Client: How does a binder grip a helix where small alanines sit among charged side chains, with aromatic rings close by? That is the surface I face on the bacterial CRISPR-associated endoribonuclease Cas2, and my binder is a nanobody.

The target sequence: MDATWFVVVSYDISDDARRNQAAQLLLDYGVRVQRSVYECRLDADAFARMKARLETIIDWETDSVRYYFLCRRCEDRTETSGQGRPPMGEPASVVI

The starting nanobody: EVQLVESGGGLVQAGGSLRLSCVASGIVSNFNALAWYRQPPGNERDWVATIVGNMLFYADSVKGRFTVSRDNAKNTLYLQMNSLEPEDTATYYCWDYIQEIWGQGTLVTVSS

This is the structural model for those sequences.
Amino acid sequence: MDATWFVVVSYDISDDARRNQAAQLLLDYGVRVQRSVYECRLDADAFARMKARLETIIDWETDSVRYYFLCRRCEDRTETSGQGRPPMGEPASVVI
Amino acid sequence: EVQLVESGGGLVQAGGSLRLSCVASGIVSNFNALAWYRQPPGNERDWVATIVGNMLFYADSVKGRFTVSRDNAKNTLYLQMNSLEPEDTATYYCWDYIQEIWGQGTLVTVSS
């Protein structure tokens, strides 16, 4: 098992205050790639802390959060259309 | 108020096994994100294993030898330690990511 994982976090939060709190929290862990989608590189401790903090913010009856762990091959197959940014890569993997 | 109490530590010979428990006292509404850490004598506290939801994560040094599990009915976190080595000697602590609290620790000593 790798020391870190690539985790895509997607949320559906209708309340403005809770949504803003979730967004600010997720900036501590990753990069916003869509309005409600973040890409994060996390070790186990960071993922557990992030998930625990999100669970204190959301309303369990109306809100939802999904966490997708992508394997390395699956990261390479991510496609975008329109004004999208490629998946957050490792610093040494920049392509012109 | 929630408190975590570890138990099951003791003296064991190298190659032996030991099972640690961490019991949450008080009313626990969410016992879903937990970890084991250990502090070897004279050293900093090191991460051992994490359970969050149904996901399990292990430090490379314990992978294959240690197993973490949880019994939500008993609000108890377990650490099964097999094939113990002298380097596993430490005070073992449980951590609750949601409550942000530590247990008091239980000492494990592995003799050669």
């Amino acid at each position: 098992m790798d020391a870190t994982w690539f985790v895509v976090v997607s949320y559906d939060i209708s309340d403005d205050a809770r949504r803003n709190q979730a967004a600010q929290l997720l900036l501590d862990y990753g990069v916003r790639v869509q309005r409600s989608v973040y890409e994060c590189r996390l070790d186990a401790d960071a993922f557990a802390r992030m998930k625990a903090r999100l669970e204190t913010i959301i309303d369990w009856e109306t809100d939802s959060v999904r966490y997708y762990f992508l394997c390395r091959r699956c990261e390479d197959r991510t496609e975008t259309s329109g004004q999208g940014r490629p998946p957050m890569g490792e610093p040494a993997s920049v392509v012109i | 108020e929630v408190q975590l109490v570890e138990s099951g530590g003791g003296l064991v010979q190298a190659g032996g096994s030991l099972r640690l428990s961490c019991v949450a006292s008080g009313i626990v509404s969410n016992f879903n994100a937990l970890a084991w850490y250990r502090q070897p004598p004279g050293n900093e506290r090191d991460w051992v294993a994490t359970i969050v939801g149904n996901m399990l994560f292990y430090a490379d040094s314990v992978k294959g030898r240690f197993t973490v599990s949880r019994d939500n009915a008993k609000n108890t976190l377990y650490l099964q330690m097999n094939s113990l080595e002298p380097e596993d000697t430490a005070t073992y602590y449980c951590w609750d990511y949601i409550q942000e609290i530590w247990g008091q620790g239980t000492l494990v000593t592995v003799s050669s």

Consultant: It has to cover greasy surface while giving the charges polar partners. The structures and outcomes I describe come from a structural model, so they are plausible predictions that no measurement has verified. Numbering runs sequentially along each chain, without an antibody scheme.

At the start, the nanobody's framework Y37 and CDR3 Y97 hydrogen-bond to target D45, and its framework W47 rests on target A44. From CDR2, V52, M55 and F57 cover a patch around target F47, while CDR3's I98 meets target A52. Each step is compared with the working design, the best one so far.

Client: Take T50→S. This CDR2 threonine only grazes target A44 and A48. Is the variant expected to keep, gain or lose binding?

Consultant: Likely to lose binding, so T50 stays. The model finds no convincing placement for the variant. Serine keeps the hydroxyl but lacks the methyl, which may fill a small space against the target or steady the nanobody's own strand.

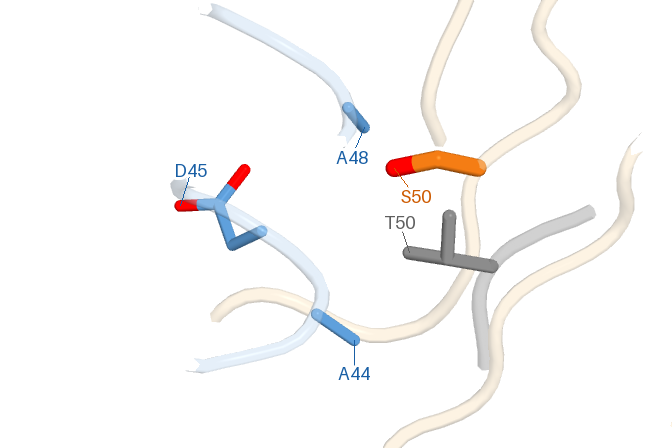
T50→S beside target A44, D45 and A48, with the old side chain gray, the new one orange and the target's residues blue. These views use one predicted model apiece and draw its polar contacts as dashes; the text goes by what most predictions agree on, which may be fewer bonds.

Client: Besides bonding to target D45, our Y97 lies against target A48 and R49. If I introduce T50→N/Y97→F, does predicted binding go down?

Consultant: Yes, it drops steeply, and no reliable pose emerges. The pair changes the shape at 50 and removes the hydroxyl at 97, and this step cannot divide the blame.

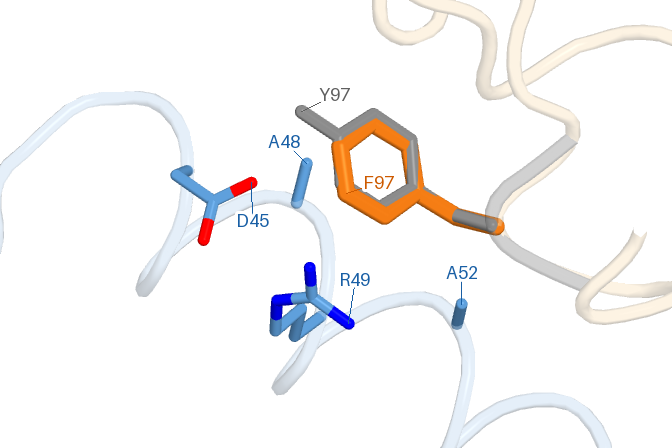
Y97→F, laid onto the earlier design's pose, near target D45, A48, R49 and A52.

Client: Our M55 sits on target F47 and F69, and our I98 on target A52. After M55→L/I98→T, how well does it bind?

Consultant: Probably better than before, and both swaps enter the working design. L55 keeps the same aromatic partners, T98 only brushes target A52, and our F57 now reaches target F69 too. Leucine, less flexible than methionine, may organize this hydrophobic cluster better, but neither swap can be credited alone.

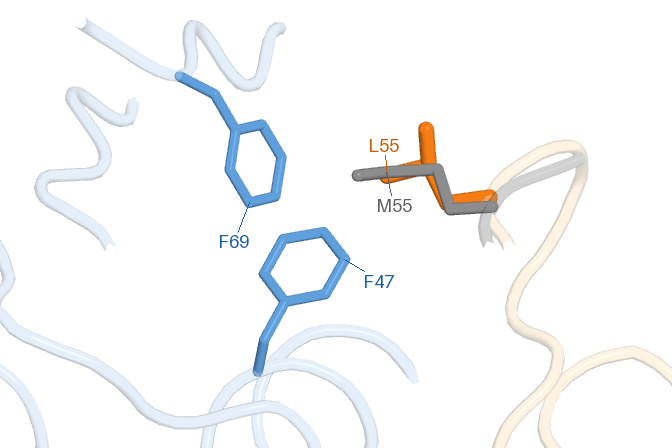
M55→L with target F47 and F69.

Client: I only have budget for predicted improvements. Q99, in CDR3, has no lasting contact with the target. Does Q99→N qualify?

Consultant: It doesn't; predicted binding is about flat, and Q99 stays. Asparagine finds no partner either, so shortening this amide presumably changes little that the target feels.

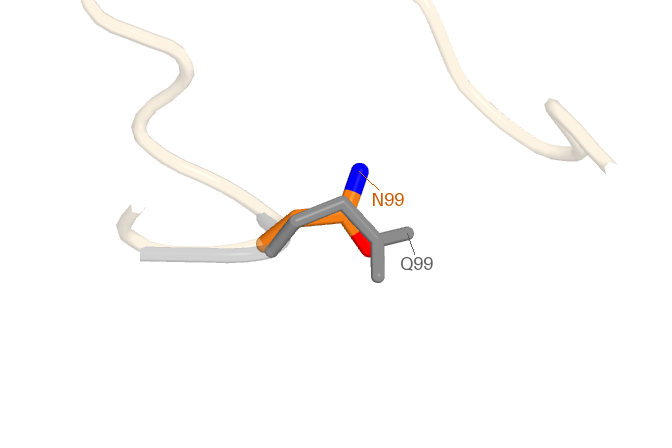
Q99→N, with no target residue close enough to be drawn.

Client: CDR2's F57 covers target W5, A44, F47 and F69, while our T98 skims target A52. What is expected of F57→W/T98→Q?

Consultant: Likely to lose a great deal of binding, so we keep neither. W57 holds the other partners but loses target F69, and Q98 meets target T56. Our N32 gains a hydrogen bond to target K51, while our Y37 loses its bond to D45. That suggests the nanobody shifts on the helix, though either swap could be responsible.

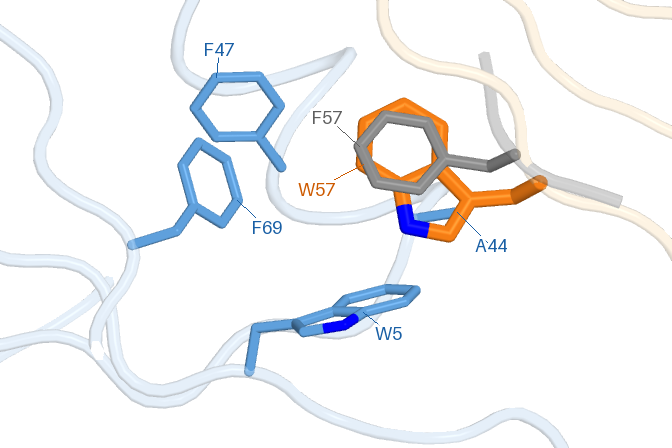
F57→W among target W5, A44, F47 and F69.

Client: Suppose I introduce Y97→Q/T98→W, replacing the tyrosine on target D45, A48 and R49 along with its lightly touching neighbour. Does binding go down?

Consultant: Yes, the prediction falls sharply, with no dependable pose. Glutamine can donate a hydrogen bond but has no ring to lay on the helix, and tryptophan adds bulk next door. Either could do the damage.

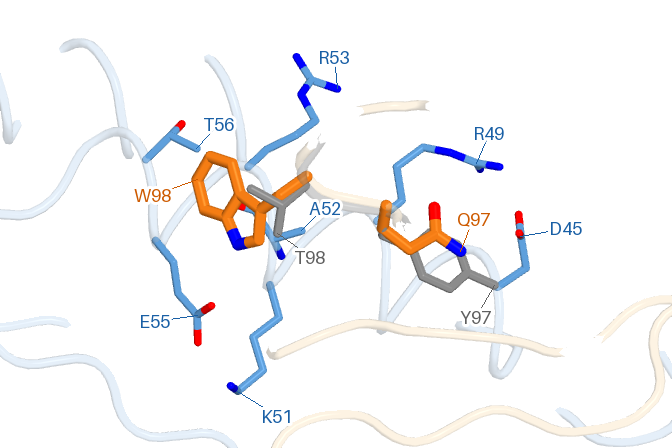
Y97→Q/T98→W, laid onto the earlier design's pose, with target D45, R49, K51, A52, R53, E55 and T56.

Client: In CDR2, V52 presses against target F47, A48 and K51. After V52→I, how well does it bind?

Consultant: Probably far less well, so the valine stays. The model cannot settle on a complex. Isoleucine adds just one carbon, which suggests there is no spare room against this part of the helix.

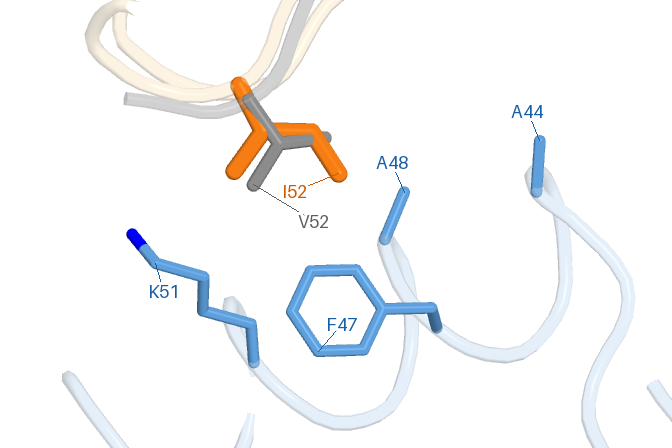
V52→I facing target A44, F47, A48 and K51.

Client: Our G53, also in CDR2, makes no steady contact. Does G53→L earn a place in my budget?

Consultant: It doesn't; predicted binding goes far down and the pose becomes uncertain. Leucine might sit poorly near the target's charged K51 and E55, but the contacts offer no firm explanation.

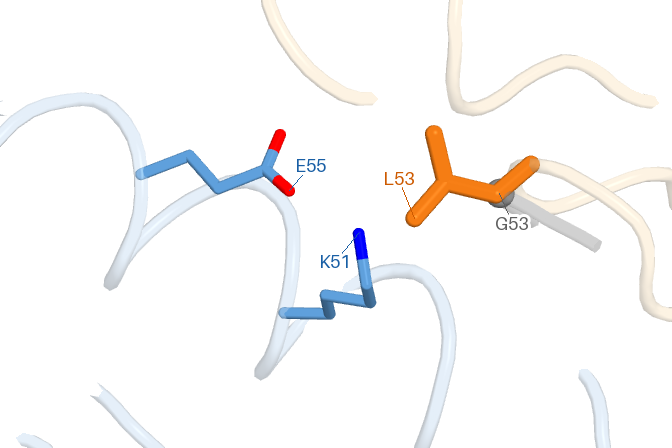
G53→L near target K51 and E55.

Client: At that same glycine, is G53→W expected to keep, gain or lose binding?

Consultant: Likely to keep it, with no clear gain, so G53 stays. The tryptophan lies against target K51, E55 and W60 and hydrogen-bonds to E55. Size alone therefore cannot explain the leucine result. The flat ring and its NH may earn back a cost of replacing glycine that leucine cannot.

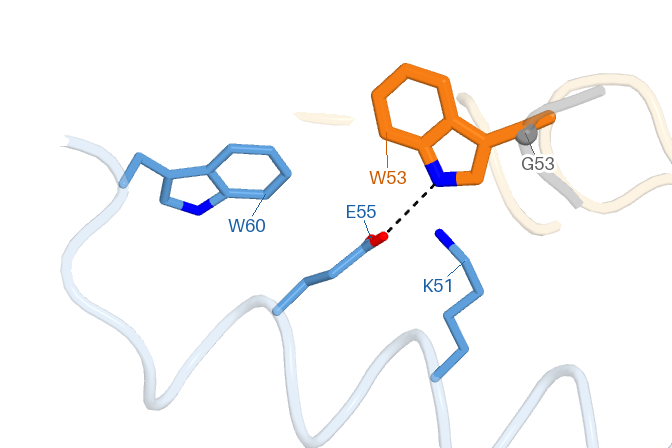
G53→W with target K51, E55 and W60.

Client: If I introduce Y97→F alone, removing the hydroxyl that bonds to target D45, does binding go down?

Consultant: Yes, it is predicted to drop, and we keep the tyrosine. Phenylalanine still rests on target D45, A48 and R49, but the hydrogen bond is gone. That points to the hydroxyl as useful in its own right.

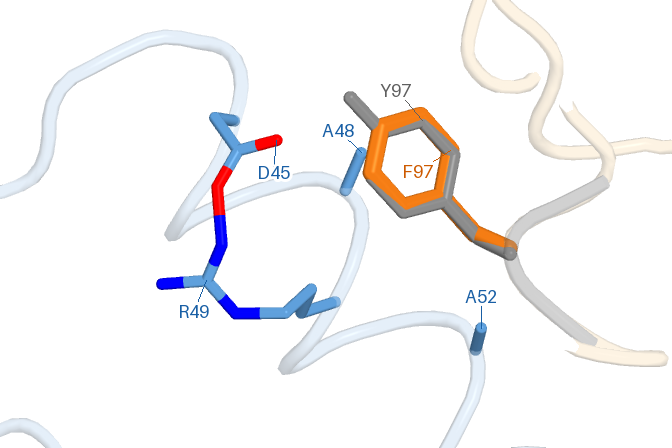
Y97→F against target D45, A48, R49 and A52.

Client: And after Y97→I, at the same spot over target D45, A48 and R49, how well does it bind?

Consultant: Probably much less well, and no trustworthy pose remains. Short, branched isoleucine has neither the flat face nor the polar tip, so being hydrophobic seems insufficient here.

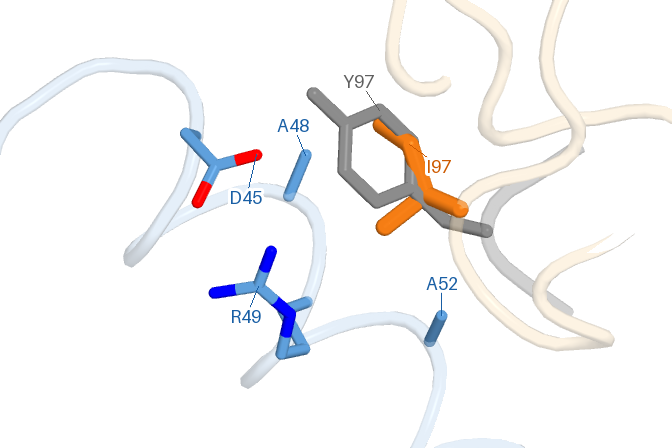
Y97→I, laid onto the earlier design's pose, with target D45, A48, R49 and A52.

Client: Back to our V52, on target F47, A48 and K51. Does V52→A qualify as an improvement?

Consultant: It qualifies; predicted binding goes up, and the swap joins the working design. The nanobody's new A52 still touches target F47 and A48 but lets go of K51. Together with the isoleucine result, this suggests a tight spot where a smaller side chain lets the surfaces sit more comfortably.

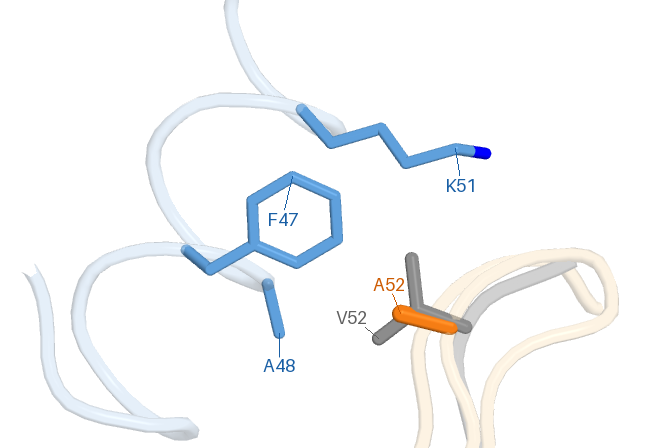
V52→A facing target F47, A48 and K51.

Client: In the working design, CDR1's N32 hydrogen-bonds to target E55, and Y97 still holds target D45. What is the expectation for N32→A/Y97→R?

Consultant: Likely to lose binding heavily, with no credible pose, so neither is kept. Alanine cannot make the bond to E55. Arginine could in principle pair with D45, but it also brings positive charge close to target R49. The two effects cannot be separated.

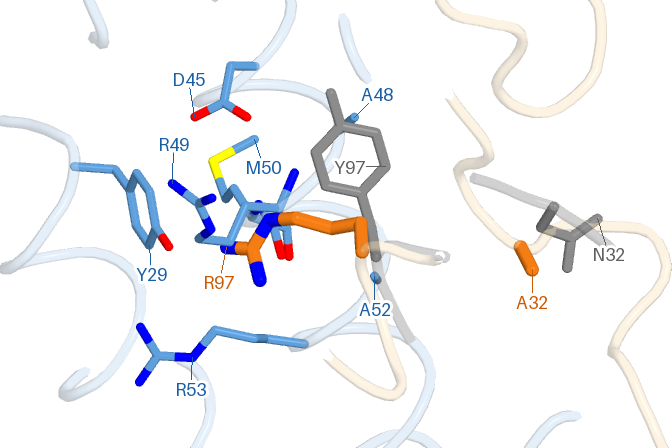
N32→A/Y97→R, laid onto the earlier design's pose, with target Y29, D45, A48, R49, M50, A52 and R53.

Client: If I introduce Y97→P, in place of the ring on target D45, A48 and R49, does binding go down?

Consultant: Yes, it drops a long way in the prediction, and the nanobody has no clear placement. Proline lacks the reach and the hydroxyl, and its constrained backbone may also distort CDR3.

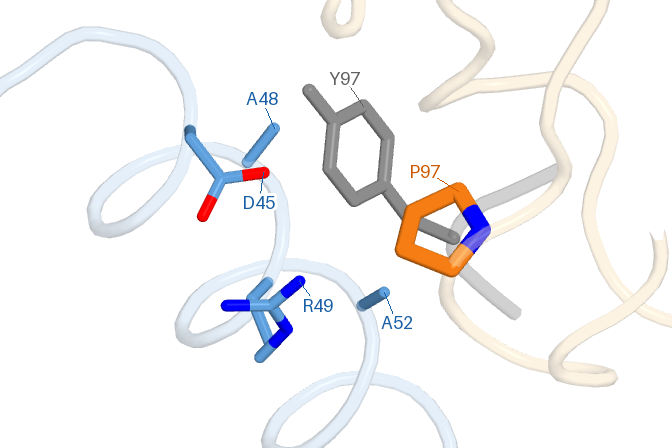
Y97→P, laid onto the earlier design's pose, near target D45, A48, R49 and A52.

Client: With alanine now at our position 52, Y97 has the same partners as before. After Y97→F on this background, how well does it bind?

Consultant: Probably far less well, so tyrosine stays. Again the ring keeps its packing on target D45, A48 and R49 without the hydrogen bond. The penalty is larger this time, which the contacts don't explain, but both comparisons favor the hydroxyl.

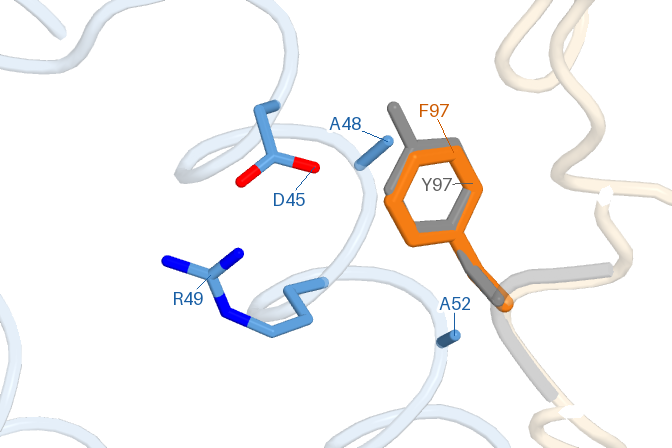
Y97→F alongside target D45, A48, R49 and A52.

Client: Our T50 still makes only glancing contact with target A44 and A48. Is T50→H worth my budget?

Consultant: It isn't; predicted binding goes down sharply, and the model finds no firm pose. The imidazole may crowd the helix. Since the smaller serine also loses, threonine seems to fit this space closely despite its light contact.

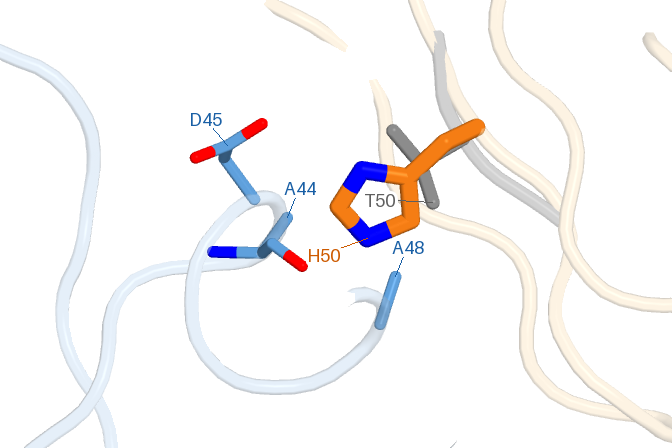
T50→H, laid onto the earlier design's pose, beside target A44, D45 and A48.

Client: Our L55 lies on target F47 and F69, and our Y97 on target D45, A48 and R49. Should L55→F/Y97→R keep, gain or lose binding?

Consultant: Likely to lose much of it, with no reliable complex. Arginine at 97 is common to this pair and an earlier losing one, which makes it a suspect, but it never appears alone. We learn little about phenylalanine at 55.

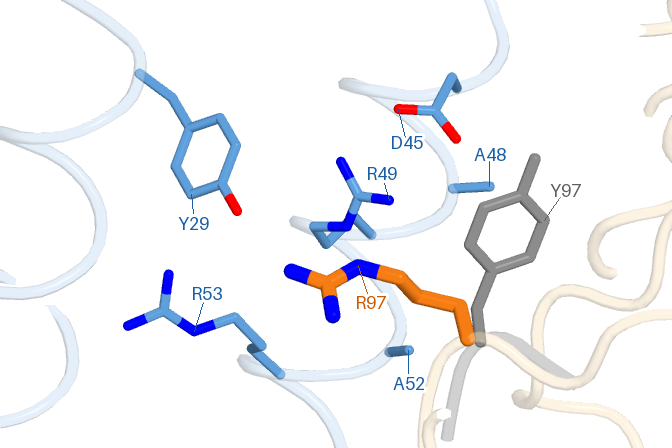
Y97→R, laid onto the earlier design's pose, among target Y29, D45, A48, R49, A52 and R53.

Client: If I introduce Y97→M against that same stretch of helix, does binding go down?

Consultant: Yes, a large drop is predicted, without a settled pose, and Y97 stays. Methionine has length, but it is flexible and has no donor for target D45. It presumably replaces neither the ring nor the hydroxyl.

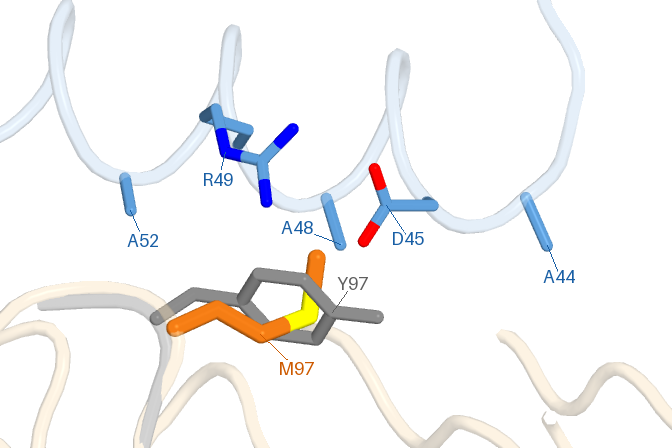
Y97→M, laid onto the earlier design's pose, with target A44, D45, A48, R49 and A52.

Client: In CDR1, A33 makes only faint contact with target A48 and A52. After A33→N, how well does it bind?

Consultant: Probably far better than before, and the swap is carried forward. N33 hydrogen-bonds to target K51 and E55 and packs against target A52, while our N32 gives up its bond to E55. An amide can accept from lysine and donate to glutamate, so this short side chain plausibly satisfies both charges at once.

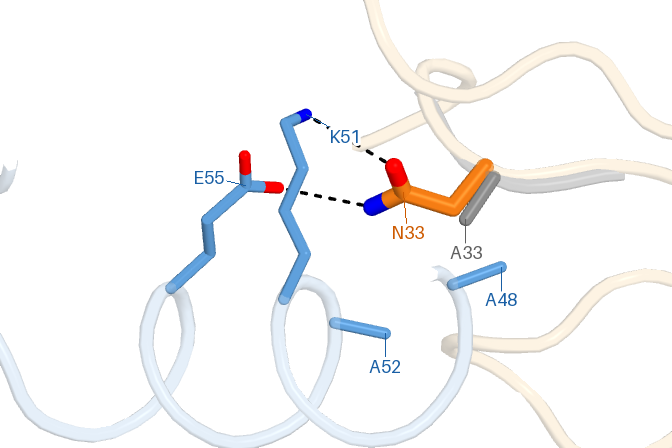
A33→N with target A48, K51, A52 and E55.

Client: Which design comes out best overall?

Consultant: The one carrying A33→N/V52→A/M55→L/I98→T. It is predicted to bind far better than the start, with a confidently modelled interface in which CDR1's N30 also hydrogen-bonds to target E55.

Its sequence: EVQLVESGGGLVQAGGSLRLSCVASGIVSNFNNLAWYRQPPGNERDWVATIAGNLLFYADSVKGRFTVSRDNAKNTLYLQMNSLEPEDTATYYCWDYTQEIWGQGTLVTVSS

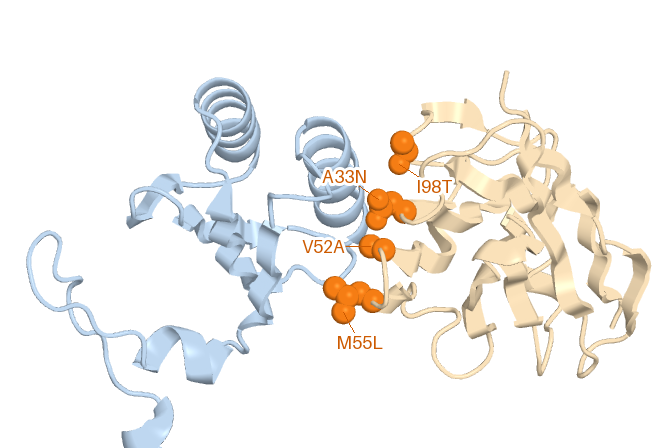
The whole final complex, with the target pale blue, the binder pale orange and the side chains that differ from the start as orange spheres.

Client: So what does this target want from a binder?

Consultant: The predictions favor neutral polar partners for the helix's charges and closely fitted packing between them. Target D45 takes hydrogen bonds from the nanobody's Y37 and Y97, and position 97 does best with both ring and hydroxyl. Target K51 and E55 suit an asparagine at nanobody position 33, with N30 in support.

The target's patch of W5, A44, F47 and F69 is covered by the binder's W47, L55 and F57, although the evidence for leucine comes only together with T98. Facing target A44, F47 and A48, the predictions favor compact binder side chains: threonine at 50 and alanine at 52.

On the nanobody, they argue against replacing Y97, adding bulk at 52, shrinking or enlarging T50, and putting leucine at 53. Extra contact alone is no guarantee either, since tryptophan at 53 touches more of the target for no predicted gain.